The starting design is a 93-residue minibinder that rests its first and fourth helices against a largely helical patch of the DNA repair protein RadC. All structures and outcomes described here are model predictions, not laboratory measurements.

Target sequence: MTIMQDENYVYKIYEIRQSYRKTRTERFKVNSPDAAVGFLREEIGHRDREVAYVMGMNTKNEVTVCFEVSVGSVNATVVQPREVFKPLILNSCTGFIFAHNHPSGSAENSQEDVEMSERLEAAGHLLNIQLLDSIIVTDEEHLSMKQNGII

Starting binder sequence: SPEFDKDVRILRDVLLTMLRLAKKYENGELTLEEVVKEFRKELRELIKLMNEENKKIANKLLEEVKYVKSIFEFEDLVFDYAIKMKNIAKRNQ

The two are predicted to dock like this:
């Protein structure tokens, strides 16, 4: 239940908490894009809308957290660095994989996909939270932007 | 290059300042107006350390940040400018 605020008043926030749900997946290392693709395909590869997704990693390159950034539209205007990096910072991540699906079934990237990924890479470099890859997944295909030299 | 590494460190400080102040807003310690005022104060000190090209860009940020209407606009604006300055520094390397 969402508490309605009176728009005429300043509200004081006592604490900020994140809610977590344990998945069935044990932590795993991402040594290559293929290590992440199976998990990503299960999470977003079959979705009927575009979903932007992040996998956060510790210093051992183990995936420790994951979260959705947007559902419905995935582009540089909708995917904002604050929505990516705040959860990564709060969970002490030192690296991340950004991913999204294409409901069309094609893993081919657009120029907008590249610009979105380049923006996140630049912000990550400044914050010392490295973008390790940007991956497009569908139910049967995937594209690693890192492996293809796109980023 | 030593010049690029220095530029990255200064721009990191810009982002970290923004994130710290945004957290104070979320914790209820500062209003948006106070966040903007404090950010502008700290940004002026960081600008002194920047090269001339980045000073010009950061002075635009200093002015535009006065007109943000939400904490989200504040964060987005600062990220956009920091990334822009990093891309220019990379190009000039």
């Amino acid at each position: 239940m969402t508490i309605m605020q009176d728009e005429n008043y300043v509200y004081k926030i006592y604490e900020i908490r994140q809610s977590y749900r344990k998945t069935r997946t044990e932590r795993f290392k991402v040594n290559s894009p293929d290590a992440a693709v199976g998990f990503l395909r299960e999470e977003i590869g079959h979705r009927d809308r575009e979903v932007a997704y992040v996998m956060g990693m510790n210093t051992k390159n183990e995936v420790t957290v994951c979260f959705e950034v947007s559902v419905g539209s995935v582009n540089a205007t909708v995917v904002q660095p604050r929505e990516v990096f705040k959860p990564l910072i709060l969970n002490s991540c030192t690296g991340f994989i950004f991913a999204h699906n294409h409901p069309s079934g094609s893993a081919e990237n657009s120029q907008e996909d590249v610009e979105m990924s380049e923006r996140l890479e630049a912000a990550g470099h400044l914050l010392n939270i490295q973008l390790l890859d940007s991956i497009i997944v569908t139910d049967e295909e995937h594209l690693s932007m890192k492996q293809n030299g796109i980023i | 290059s030593p010049e690029f590494d220095k530029d990255v460190r200064i721009l990191r400080d810009v982002l970290l300042t923004m994130l710290r102040l945004a957290k104070k807003y979320e914790n209820g310690e500062l209003t948006l107006e106070e966040v903007v005022k404090e950010f502008r104060k700290e940004l002026r000190e960081l600008i002194k350390l920047m090269n001339e090209e980045n000073k010009k860009i950061a002075n635009k940020l200093l002015e535009e940040v006065k007109y943000v209407k939400s904490i989200f606009e504040f964060e987005d604006l600062v990220f956009d400018y920091a990334i822009k300055m990093k891309n220019i520094a990379k190009r000039n390397q």

On binder helix 1, V8 touches target H125, while L11, R12 and L15 gather around target L126. Binder L15 also reaches target L127, and binder E26 forms a salt bridge with target K86.

On binder helix 4, F72, E75 and D76 surround target R82, and E75, D76 and D80 pair with the target's K86, R82 and R119, respectively. Binder F79 lies against target P81, R82, A123 and L127, and binder I83 against target A122 and A123. The binder has its own K86, which contacts target A122, H125 and L126 and hydrogen-bonds to the histidine. Each mutant is built from and compared with the template, meaning the best design so far, initially this one.

Changing L to F at binder position 30 greatly reduces predicted binding. The leucine sits in a loop and has no steady contact with the target, yet the mutant cannot be placed on RadC with confidence. The contacts do not explain this loss, and the leucine stays.

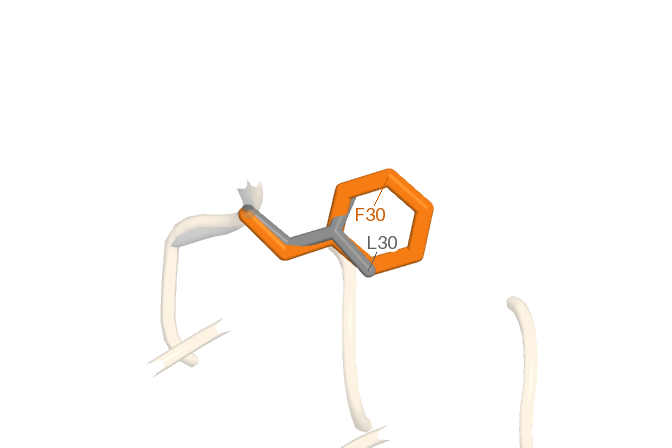
L to F at position 30, overlaid on the template's pose, with the old side chain gray and the new one orange; target residues, blue in close-ups, are too distant to be drawn here. Dashes in these pictures mark polar contacts in a single prediction; a bond that most other predictions lack is treated as absent in the text.

With I to T at position 83, the modelled interaction gets much weaker. The isoleucine on helix 4 covers target A122 and A123, whereas the threonine mutant has no reliable binding pose. Threonine is smaller and carries a hydroxyl, so it probably makes a poorer partner for these nonpolar alanines. The edit is dropped.

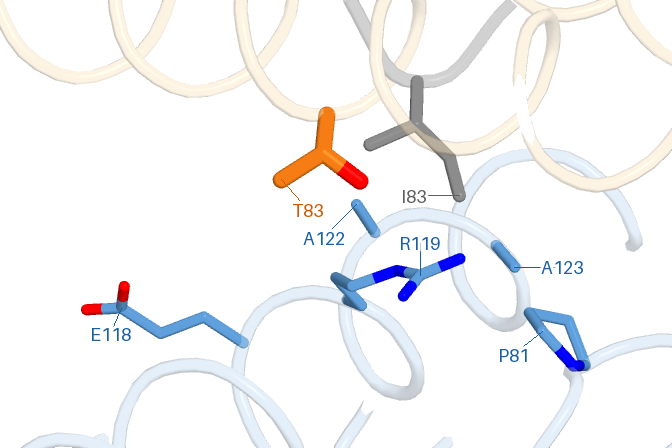
I to T at binder position 83, with target P81, E118, R119, A122 and A123.

A mutant combining I to V at position 71 with N to F at position 87 is predicted to stabilize the complex greatly. Both sites are on helix 4. Position 71 has no steady target contact before or after. At position 87, asparagine only grazes target A122, while phenylalanine packs against both A122 and E118. The broad ring plausibly buries more of the target helix, although the two edits are not tested apart. This mutant becomes the template.

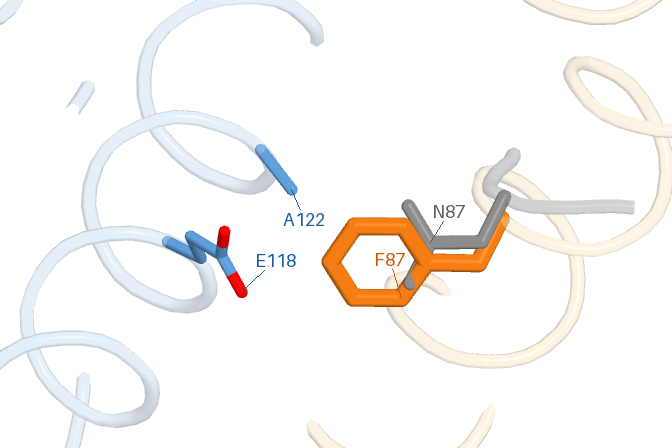
N to F at binder position 87, with target E118 and A122.

The edit L to W at position 19 is predicted to be strongly deleterious. This helix 1 leucine brushes target K86, I89 and L127, and with tryptophan no dependable arrangement of the complex emerges. Light contact need not mean spare room, and the bulky indole may simply not fit. The template keeps L19.

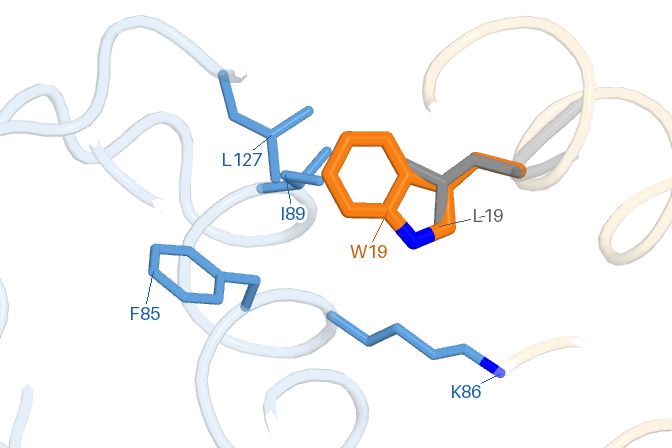
L to W at binder position 19, overlaid on the template's pose, with target F85, K86, I89 and L127.

When F to D at position 72 accompanies E to M at position 75, the modelled interface deteriorates sharply. In the template, binder F72 leans on target R82, and binder E75 forms salt bridges with target R82 and K86. The mutant's placement is uncertain. Aspartate lacks the ring's packing surface and methionine cannot pair with a charge, so either loss could matter. Neither edit is kept.

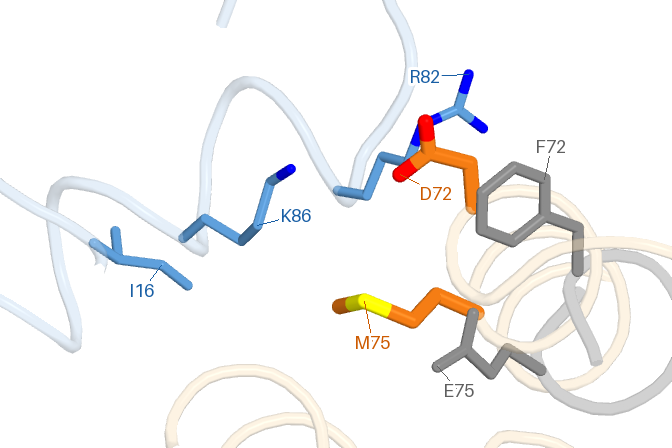
F to D at binder position 72 and E to M at 75, with target I16, R82 and K86.

Together, R to S at position 12 and L to I at position 15 reduce predicted binding severely. In the current template, R12 packs against target L126 and hydrogen-bonds to target N128 and the backbone of H125 and L126. Binder L15 meets target L126 and L127. No trustworthy pose is found for the mutant. Serine is probably too short for those bonds, and isoleucine's branching near the backbone may disturb the leucine cluster. Both edits are discarded.

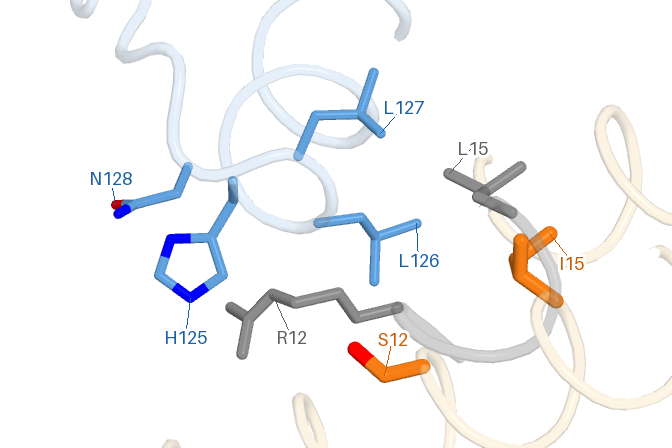
R to S at binder position 12 and L to I at 15, with target H125, L126, L127 and N128.

Changing L to E at position 11 is predicted to destabilize the complex greatly. This helix 1 leucine rests on target L126, and the glutamate mutant has no well-defined position on the target. A likely cause is the cost of stripping water from a charged group beside a hydrophobic side chain. The leucine is retained.

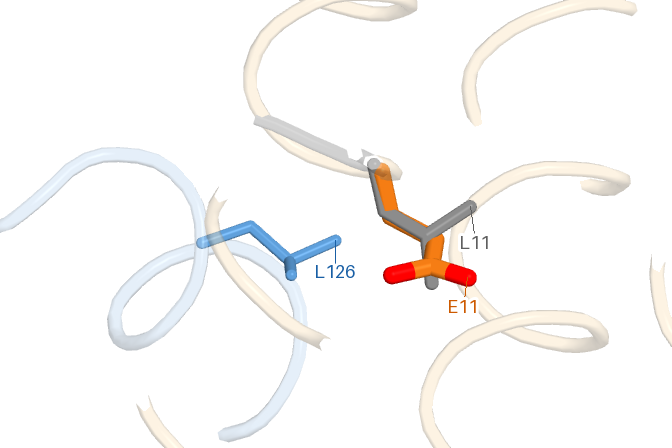
L to E at binder position 11, overlaid on the template's pose, with target L126.

For D to N at position 80 combined with F to A at position 87, the modelled interaction gets far weaker. Binder D80 normally pairs with target R119, and binder F87 covers target E118 and A122. The mutant, which cannot be positioned reliably, lacks both the charge and the ring. Their separate contributions are unknown, and the template stands.

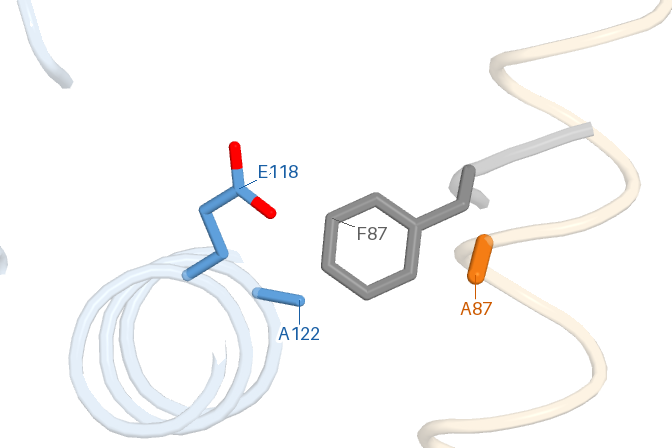
F to A at binder position 87, with target E118 and A122.

On its own, R to V at position 12 is predicted to be highly deleterious. Valine's side chain cannot reproduce the arginine's hydrogen bonds to target N128 and the backbone of H125 and L126, and the mutant's pose is unresolved. This single edit suggests that the site needs reach and hydrogen-bond donors, which suit the exposed carbonyls at the end of a helix. R12 remains.

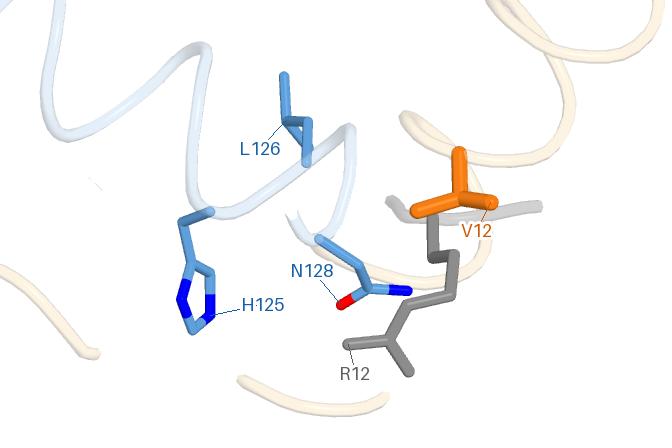
R to V at binder position 12, with target H125, L126 and N128.

Pairing I to L at position 83 with K to I at binder position 86 makes the modelled interface deteriorate badly. In this template, I83 sits against target R119 and A123, while the binder's K86 runs along target A122, H125 and L126 and hydrogen-bonds to H125. The mutant yields no convincing complex. Leucine changes the shape at one site, and isoleucine removes length and a donor at the other, so either could be responsible. The pair is set aside.

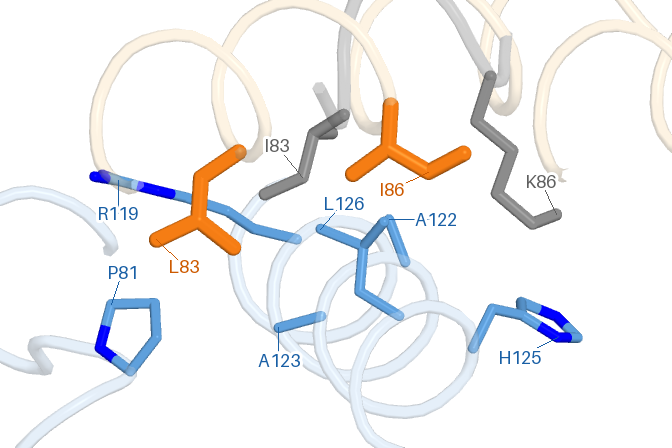
I to L at binder position 83 and K to I at 86, with target P81, R119, A122, A123, H125 and L126.

With E to D at position 75 and I to V at position 83, predicted binding is much reduced. Binder E75 bridges to target R82 and K86, and binder I83 contacts target R119 and A123. Each replacement preserves the chemical class but removes a carbon, and the mutant has no secure pose. Reach may therefore matter at one or both sites. The template is unchanged.

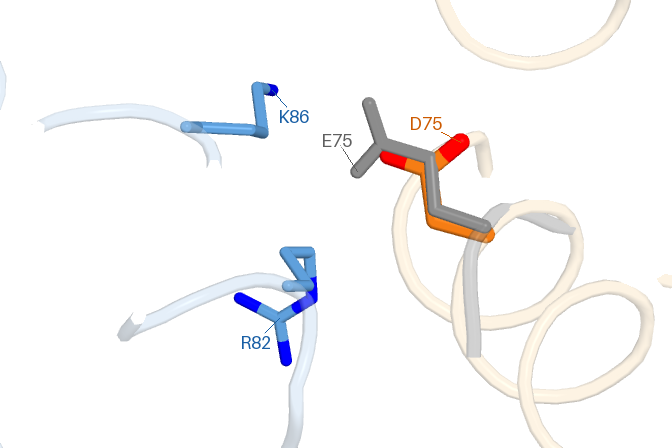
E to D at binder position 75, overlaid on the template's pose, with target R82 and K86.

The edit D to E at position 5 is predicted to be beneficial. Neither residue makes a steady contact with the target, so the interface offers no direct explanation. Glutamate generally favors helices more than aspartate does and might steady helix 1. The mutant becomes the template, carrying E5 along with V71 and F87.

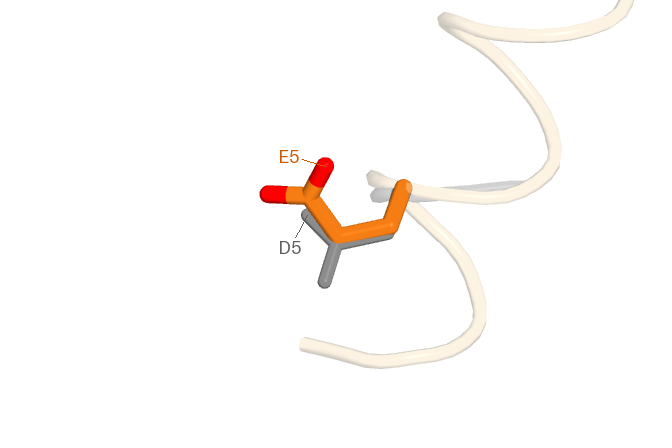
D to E at binder position 5, with no target residue near enough to be drawn.

Combining F to I at position 79 with F to Y at position 87 is predicted to destabilize the complex severely. Binder F79 nestles among target P81, R82, F85, A123 and L127, and binder F87 lies on target E118 and A122. How the mutant would sit is unclear. Isoleucine may underfill the former site, or tyrosine's hydroxyl may be poorly accommodated at the latter. Both phenylalanines stay.

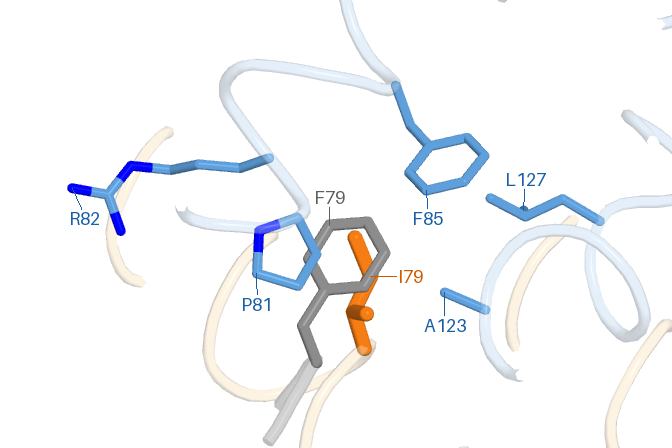
F to I at binder position 79, with target P81, R82, F85, A123 and L127.

After F to E at position 79, the modelled interaction gets much weaker. The phenylalanine spans a mostly nonpolar surface, from target P81 and F85 on one helix to A123 and L127 on another. Glutamate could in principle pair with nearby target R82, but no reliable pose results. The site appears to need a large hydrophobic group, and the edit is not carried forward.

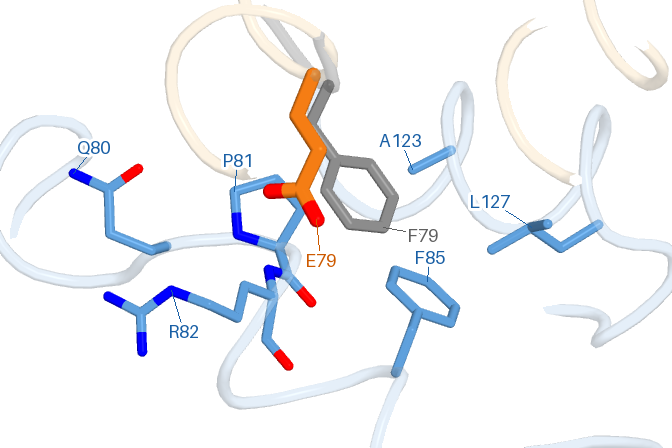
F to E at binder position 79, overlaid on the template's pose, with target Q80, P81, R82, F85, A123 and L127.

Changing F to Y at position 72 leaves predicted binding essentially unchanged. Tyrosine lies against target R82 just as phenylalanine does. Aromatic rings are good partners for arginine, and the added hydroxyl seems to make little difference. With no clear gain, the template keeps F72.

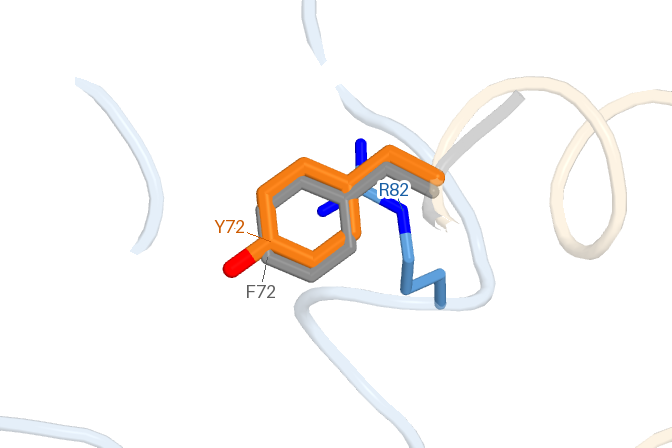
F to Y at binder position 72, with target R82.

The best design overall carries D to E at position 5, I to V at position 71 and N to F at position 87. Its predicted binding is greatly improved over the start, and its interface is modelled with confidence.

Final binder sequence: SPEFEKDVRILRDVLLTMLRLAKKYENGELTLEEVVKEFRKELRELIKLMNEENKKIANKLLEEVKYVKSVFEFEDLVFDYAIKMKFIAKRNQ

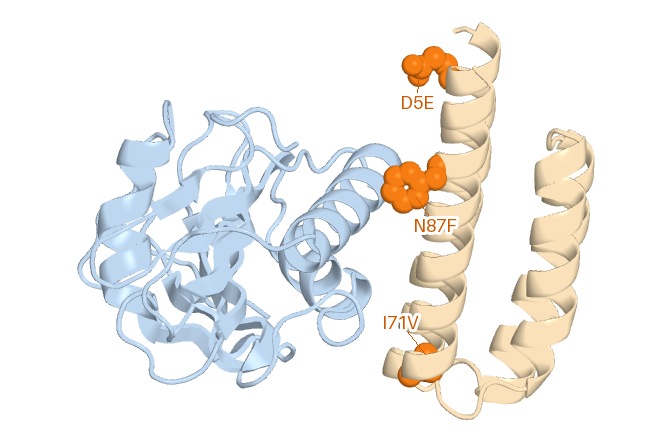
The final complex, with the target pale blue, the binder pale orange and the edited side chains E5, V71 and F87 as orange spheres.

Against RadC, the predictions favor a hydrophobic center with polar partners around it. On binder helix 4, that means phenylalanine at 79, isoleucine at 83 and probably phenylalanine at 87, whose gain comes together with V71. On helix 1, nonpolar F4, V8, L11 and L15 cover the target stretch from H125 to L127, and binder R12 and K86 supply long side chains that hydrogen-bond in the same region. The binder's acidic E26, E75, D76 and D80 complement the basic target residues R82, K86 and R119. Binder position 72 accepts either phenylalanine or tyrosine, and glutamate is preferred to aspartate at position 5.

The predictions disfavor a negative charge at binder position 11 or 79, threonine at 83, a short side chain at 12, tryptophan at 19 and phenylalanine at 30. Shortening or neutralizing the salt-bridging acids also looks risky, although that evidence comes only from paired edits.